The target was a domain of the bovine cation-independent mannose-6-phosphate receptor.

Target sequence: LLCGVSDGKQRFDLSALARHSELEQNWEAVDGSQREAEKKHFFINICHRVLQTGQARGCPEDAAVCAVDKNGSKNLGRFISSPTREKGNIQLSYSDGDECGGGQKIITNITLMCKPGDLESAPVLTTSRADGCFYEFEWRTAAACVL

Starting antibody Fv, numbered sequentially along each chain: VH: QVQLVQSGAEVKKPGASVKVSCKAFGYTFTDYYMHWVRQAPGQGLEWVGWIQPNKGGTRYAQKFQGRVTMTRDTSISTAYMELSRLRSDDTAVYYCAREPWYTYGFFDSWGQGTMVTVSS VL: DIQMTQSPSSVSASVGDRVTIACQASQYIMNYLNWYQQRPGKAPQLLIYAASSLQSGVPSRFSGSGSGTDFTLTINSLQPEDFATYYCQQSWFIPWTFGGGTKLEIK

In silico complex, binder last:
């Protein structure tokens, strides 16, 4: 697996966003559409499993995105595919998450968009499908810019 | 007012099992993790594990894995810890303690403790 | 496992004194460090969470500081009810672990 993508002319490397050790923190997003007790918190890593630290301590060992709410934690997808170019952006698709009904497993897509000069922002949840089987995040970051 | 009330002291022989209960009052039982922490006589505190009461999910410290089972009955707001194959070094006061959901992992209310004595 | 080392293991002090208790984690725990007070024969009680946040109902003479690996509990103007054993606890990594305790005794 690669933490980057090349189309022969341009190269992209997301490895600066990867969190590898307890000295670092997972990236976070929140679904704020729910009342406080029902809120869902997302822990996200790039090209790596979520670090099982702090409030992500109960996350499944192999999740690259993990959702946590008062009912526990869920695997929202594993890092098992390299990033791709999608319409001028970079897409990272995490698949083979927990079961979500009908024999389906949860998939999460992260679309990374170049934002020059910005050291790091945060991913933003843009889609949470009602069946619980698909999640989408957008992320504007300098790490998504051409090398 | 928040209160955790535990079952009474137990005296057991090596090899037996013990089951300690912890009944919660004054709060929504399913909104808090329930933890178990023990303290051997004259010693410090040792974390045993947790149960998430809503779905019953558990985590145990590795040294207790295979010997401890945590359960709950949400209809009576009660958590249980069962420890099997008891040894003399399991002699301790066992506390239940609640952790507010999605916090810095602190115990804001504790039961009074249950003394478990394991002796031949 | 993350080892939590408290120092000193005991301290003798007088009412009105300022007392400082140190807690060191064997690896990085950010600010996931909590402090408890335990009086003889009683369950522990939470004093400080997240390294420096004072629990509701705890007197302001208690304060906490630190991040990463080195943490401190400070008691300003010691009172008679403060003579107890104090524990730090990390909640960064499972298993959650406590320091060995600091017994604060009246001089």
């Amino acid at each position: 697996l690669l933490c980057g993508v090349s189309d022969g002319k341009q190269r992209f490397d997301l490895s600066a966003l990867a969190r590898h050790s307890e000295l670092e923190q997972n990236w976070e997003a929140v679904d704020g559409s729910q009342r406080e007790a029902e809120k869902k918190h997302f822990f996200i890593n790039i090209c790596h499993r979520v670090l099982q630290t702090g409030q992500a301590r109960g996350c499944p060992e192999d999740a690259a995105v993990c959702a946590v709410d008062k009912n526990g934690s869920k695997n929202l997808g594993r890092f098992i595919s390299s990033p791709t170019r999608e319409k001028g952006n970079i897409q990272l698709s995490y698949s083979d998450g927990d079961e979500c009904g009908g024999g389906q497993k949860i998939i999460t897509n992260i679309t990374l968009m170049c934002k020059p000069g910005d050291l790091e922002s945060a991913p933003v949840l843009t889609t949470s499908r009602a069946d619980g089987c698909f999640y989408e995040f957008e992320w504007r970051t300098a790490a998504a810019c051409v090398l | 007012q928040v209160q955790l009330v535990q079952s009474g002291a137990e005296v057991k022989k090596p090899g037996a099992s013990v089951k300690v209960s912890c009944k919660a009052f004054g709060y929504t039982f399913t909104d808090y993790y329930m933890h178990w922490v023990r303290q051997a006589p004259g010693q410090g505190l040792e974390w045993v594990g947790w149960i998430q009461p809503n779905k019953g999910g558990t985590r145990y410290a590795q040294k207790f894995q295979g010997r401890v089972t945590m359960t709950r009955d949400t209809s009576i707001s009660t958590a249980y810890m069962e420890l099997s194959r008891l040894r003399s070094d399991d002699t301790a006061v066992y506390y239940c303690a609640r952790e507010p959901w999605y916090t810095y992992g602190f115990f804001d209310s504790w039961g009074q403790g249950t003394m478990v004595t394991v002796s031949s | 496992d993350i080892q939590m080392t408290q120092s000193p293991s005991s301290v003798s002090a007088s009412v009105g004194d300022r007392v400082t208790i140190a807690c060191q984690a064997s690896q990085y725990i950010m600010n996931y460090l909590n402090w408890y007070q335990q009086r003889p024969g009683k369950a522990p009680q939470l004093l400080i969470y997240a390294a420096s946040s004072l629990q509701s109902g705890v007197p302001s003479r208690f304060s906490g500081s630190g991040s990463g690996t080195d943490f401190t509990l400070t008691i300003n103007s010691l009172q008679p009810e403060d003579f107890a054993t104090y524990y730090c606890q990390q909640s960064w990594f499972i298993p959650w672990t406590f320091g060995g305790g600091t017994k604060l005794e009246i001089k």

All complexes described here were computer models, and the binding outcomes drawn from them were predictions rather than measurements.

## Candidate 1: VH Y102N

The VH Y102N variant showed reduced predicted binding relative to the starting design, which remained the template. The tyrosine had rested against target H41, F43 and Q55 and hydrogen-bonded to H41 and Q55. Asparagine could not be placed reliably, but it was probably too small to cover this patch.

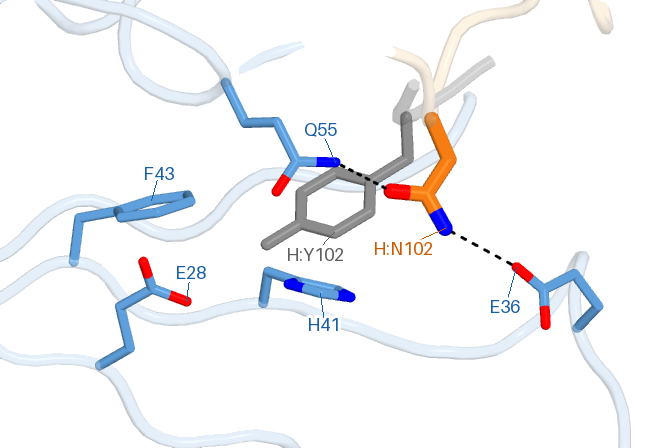
VH Y102N near target E28, E36, H41, F43 and Q55, with the old side chain gray, the new one orange and target residues blue. These views use one predicted model apiece and draw its polar contacts as dashes; the text follows the consensus of the predictions, so the two can differ.

## Candidate 2: VL F93K

The VL F93K variant's affinity was estimated to be far higher than the template's. Phenylalanine had lain against target Q52 and T53, whereas lysine formed a salt bridge with target E22. This charge pairing likely drove the gain, although contacts also shifted elsewhere. The candidate became the template.

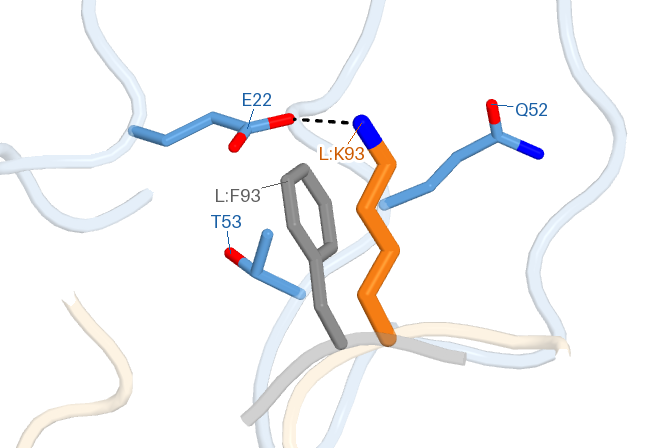
VL F93K with target E22, Q52 and T53.

## Candidate 3: VH T103M

VH T103M weakened predicted binding. Threonine had made backbone hydrogen bonds to target Q55 and R57, but methionine only grazed them, and VH Q52 lost its contacts with target K70 and N71. The longer side chain may have been hard to accommodate, and it was not kept.

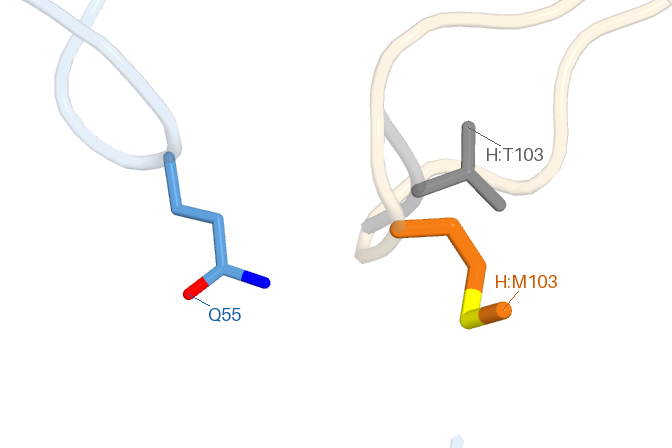
VH T103M beside target Q55.

## Candidate 4: VH T103A

The next substitution was VH T103A, and the predicted outcome was essentially no change. Alanine preserved the backbone hydrogen bonds to target Q55 and R57, suggesting that the main chain mattered more here than threonine's hydroxyl. The template stayed as it was.

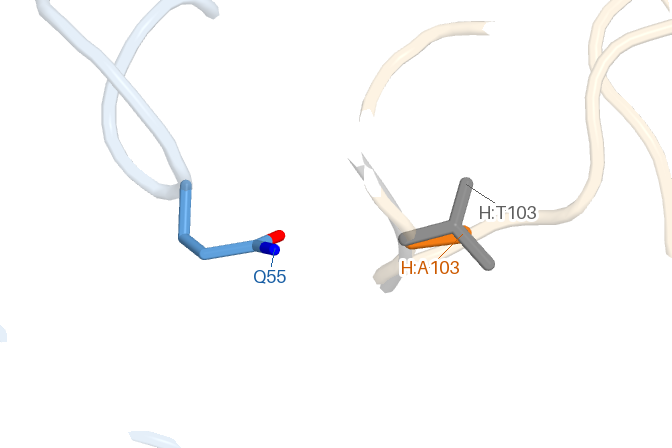
VH T103A beside target Q55.

## Candidate 5: VH Y102L

The modeled complex with the VH Y102L variant was less tight than the template's. Leucine touched target H41, F43, Q55 and V68 and made a backbone hydrogen bond to Q55, but lacked tyrosine's hydrogen bond to H41. Nonpolar contact apparently could not replace the aromatic ring and its hydroxyl, so tyrosine stayed.

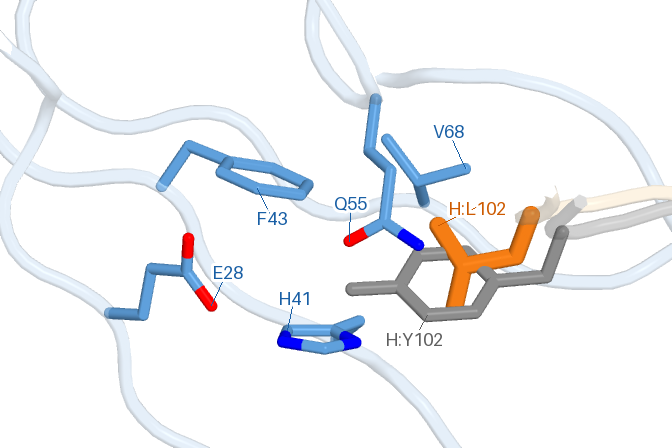
VH Y102L with target E28, H41, F43, Q55 and V68.

## Candidate 6: VH T103S

Introducing VH T103S raised predicted binding. Serine kept the backbone hydrogen bonds to target Q55 and R57, while VL Y32 gained a hydrogen bond to Q55. That bond had also appeared with alanine, so the contacts did not fully explain serine's advantage. This candidate became the template, carrying VL F93K with it.

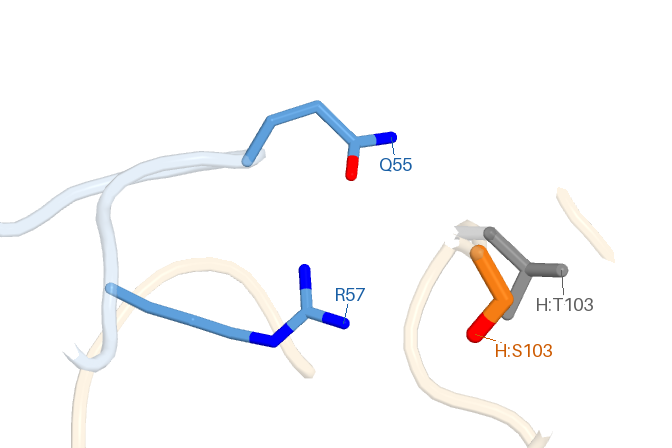
VH T103S with target Q55 and R57.

## Candidate 7: VL W96H

The VL W96H variant showed roughly unchanged predicted binding. Like tryptophan, histidine lay against target R57, and it added a hydrogen bond. However, VH S103 lost its backbone bond to that arginine, so gains and losses may have canceled. The template was retained.

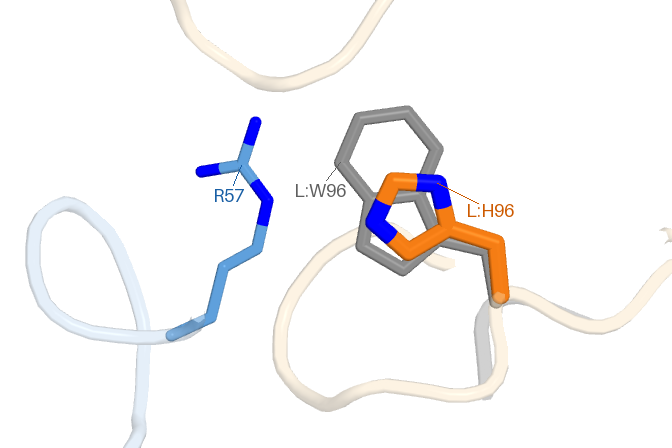
VL W96H beside target R57.

## Candidate 8: VL Y28L and VL W92S

With VL Y28L and VL W92S together, affinity was estimated to be lower than the template's. Leucine still touched target L23. Serine kept the backbone hydrogen bond with target G54 but lost tryptophan's packing against T53 and G54. That loss was a plausible cause, although neither substitution was tested alone. Both were dropped.

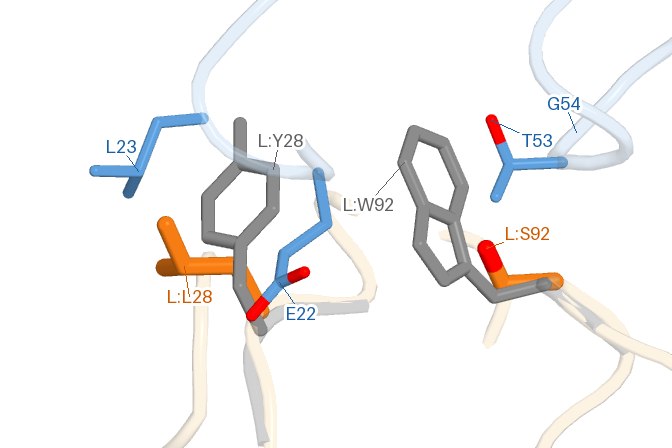
VL Y28L and VL W92S with target E22, L23, T53 and G54.

## Candidate 9: VH K55L and VL W96E

VH K55L with VL W96E left predicted binding about the same. Leucine contacted target N71 as lysine had, and glutamate replaced tryptophan's packing against target R57 with a salt bridge. The new charge pair may only have offset the lost packing and the loss of the VH S103 bond to R57. Neither substitution was carried forward.

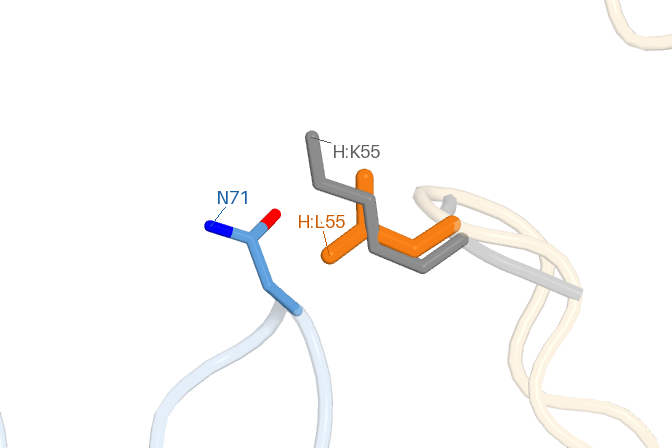
VH K55L beside target N71.

## Candidate 10: VL S91L

The template next received VL S91L, and the outcome was a large decline in predicted binding. Serine and leucine both had only marginal contact with target G54 and R57, so direct contacts did not explain it. The extra bulk may have disturbed neighboring loops, since VH W50 and VH R59 lost packing against target G58, as did VH W101 against target H41. Serine was retained.

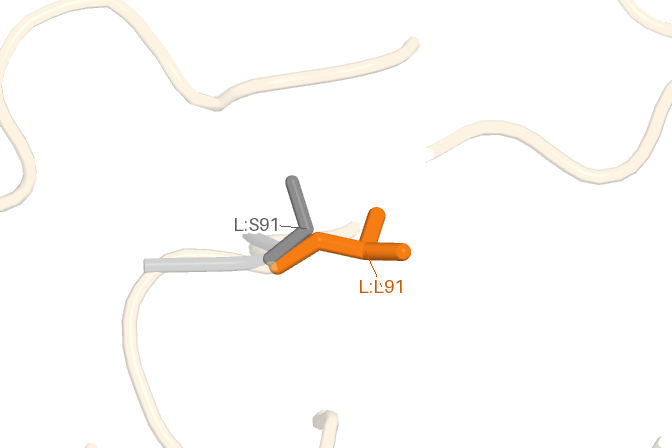
VL S91L, with no target residue near enough to be drawn.

## Candidate 11: VL M30R and VL W96Y

The variant combining VL M30R and VL W96Y was predicted to bind slightly more tightly than the template. Arginine, like methionine, scarcely reached target Q25. Tyrosine preserved the packing against target R57 and added a hydrogen bond, while VL S91 and VL I94 also gained contacts with R57. These changes may have helped, but the two substitutions' effects could not be separated. Both entered the template.

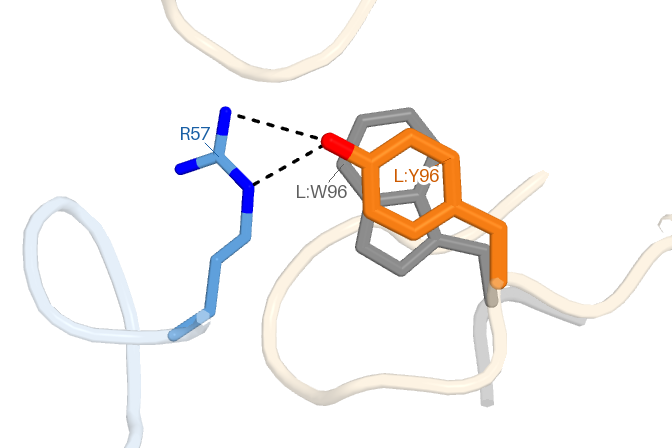
VL W96Y beside target R57.

## Candidate 12: VH Q52Y

Introducing VH Q52Y lowered predicted binding slightly. Tyrosine kept glutamine's hydrogen bond to the target K70 backbone and its contacts with N71 and G72, and added packing against K70. Nearby, however, VH N54 lost its bond to target K70 and VH K55 its contact with target N71, perhaps displaced by the ring. Glutamine stayed.

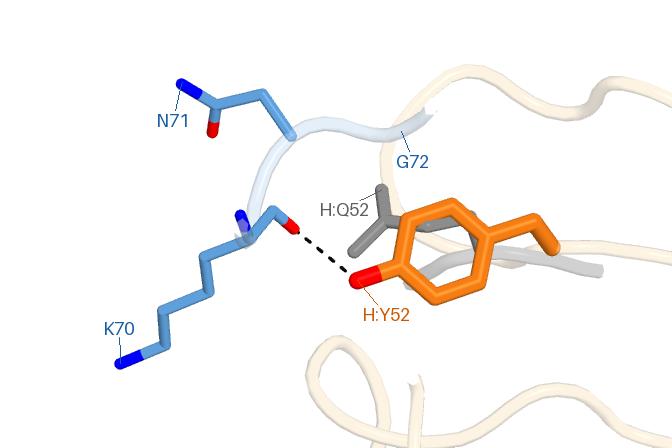
VH Q52Y with target K70, N71 and G72.

## Candidate 13: VH W101T and VL K93R

The variant carrying VH W101T and VL K93R showed reduced predicted binding. Tryptophan had spanned target H41, V68, D69 and K70, whereas threonine reached only K70. Arginine touched target T53 but, despite its positive charge, did not reproduce lysine's salt bridge with target E22. Either loss could have caused the decline, and the pair was set aside.

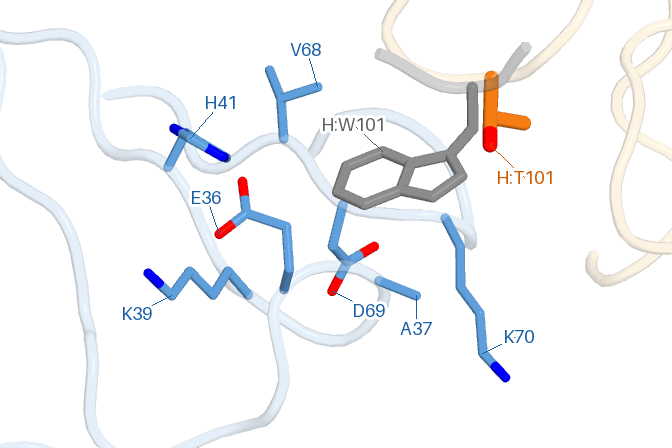
VH W101T with target E36, A37, K39, H41, V68, D69 and K70.

## Candidate 14: VL R30Y and VL W92H

With VL R30Y and VL W92H, affinity was estimated to be close to the template's. Tyrosine settled against target Q25, which arginine had only brushed, and hydrogen-bonded to the target L23 backbone. Histidine kept tryptophan's contact with target T53 and backbone bond with G54, trading packing against G54 for another hydrogen bond. With no clear net gain, the template stood.

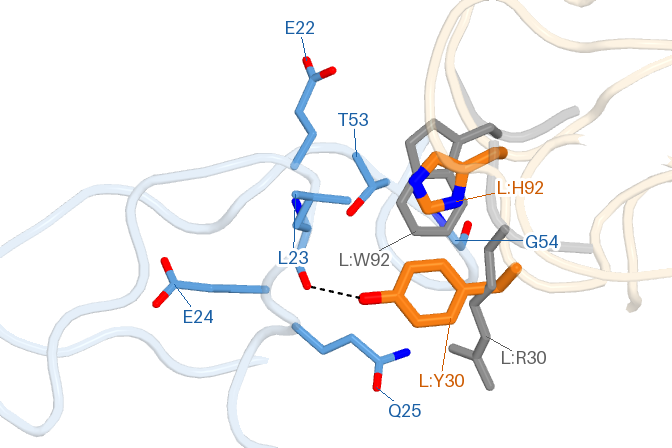
VL R30Y and VL W92H with target E22, L23, E24, Q25, T53 and G54.

## The final design and what the predictions favored

The best design was candidate 11, which carried VH T103S and VL M30R, F93K and W96Y. Its interface was modeled with confidence, and it was predicted to bind far better than the starting design.

Final sequence: VH: QVQLVQSGAEVKKPGASVKVSCKAFGYTFTDYYMHWVRQAPGQGLEWVGWIQPNKGGTRYAQKFQGRVTMTRDTSISTAYMELSRLRSDDTAVYYCAREPWYSYGFFDSWGQGTMVTVSS VL: DIQMTQSPSSVSASVGDRVTIACQASQYIRNYLNWYQQRPGKAPQLLIYAASSLQSGVPSRFSGSGSGTDFTLTINSLQPEDFATYYCQQSWKIPYTFGGGTKLEIK

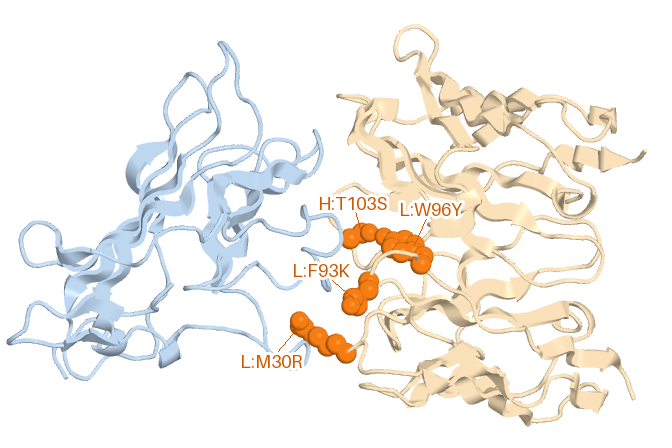
The whole final complex, with the target pale blue, the binder pale orange and side chains that differ from the start as orange spheres.

The predictions most clearly favored lysine at VL 93, paired with target E22. They also favored tyrosine at VH 102 against target H41, F43 and Q55. Paired substitutions suggested, less firmly, keeping tryptophan at VH 101 and an aromatic ring at VL 92.

Target R57 was a hub, held by a salt bridge from VH E99, backbone hydrogen bonds from VH S103 and VL S91, and the side chain at VL 96. That last position tolerated several residues, with tyrosine in the best design. Small side chains suited VH 103 and VL 91, where serine fared best.

The predictions argued against bulk at those two positions, against replacing VH Y102 with smaller nonaromatic residues and, mildly, against tyrosine in place of VH Q52. An added contact did not reliably help when neighboring residues lost theirs.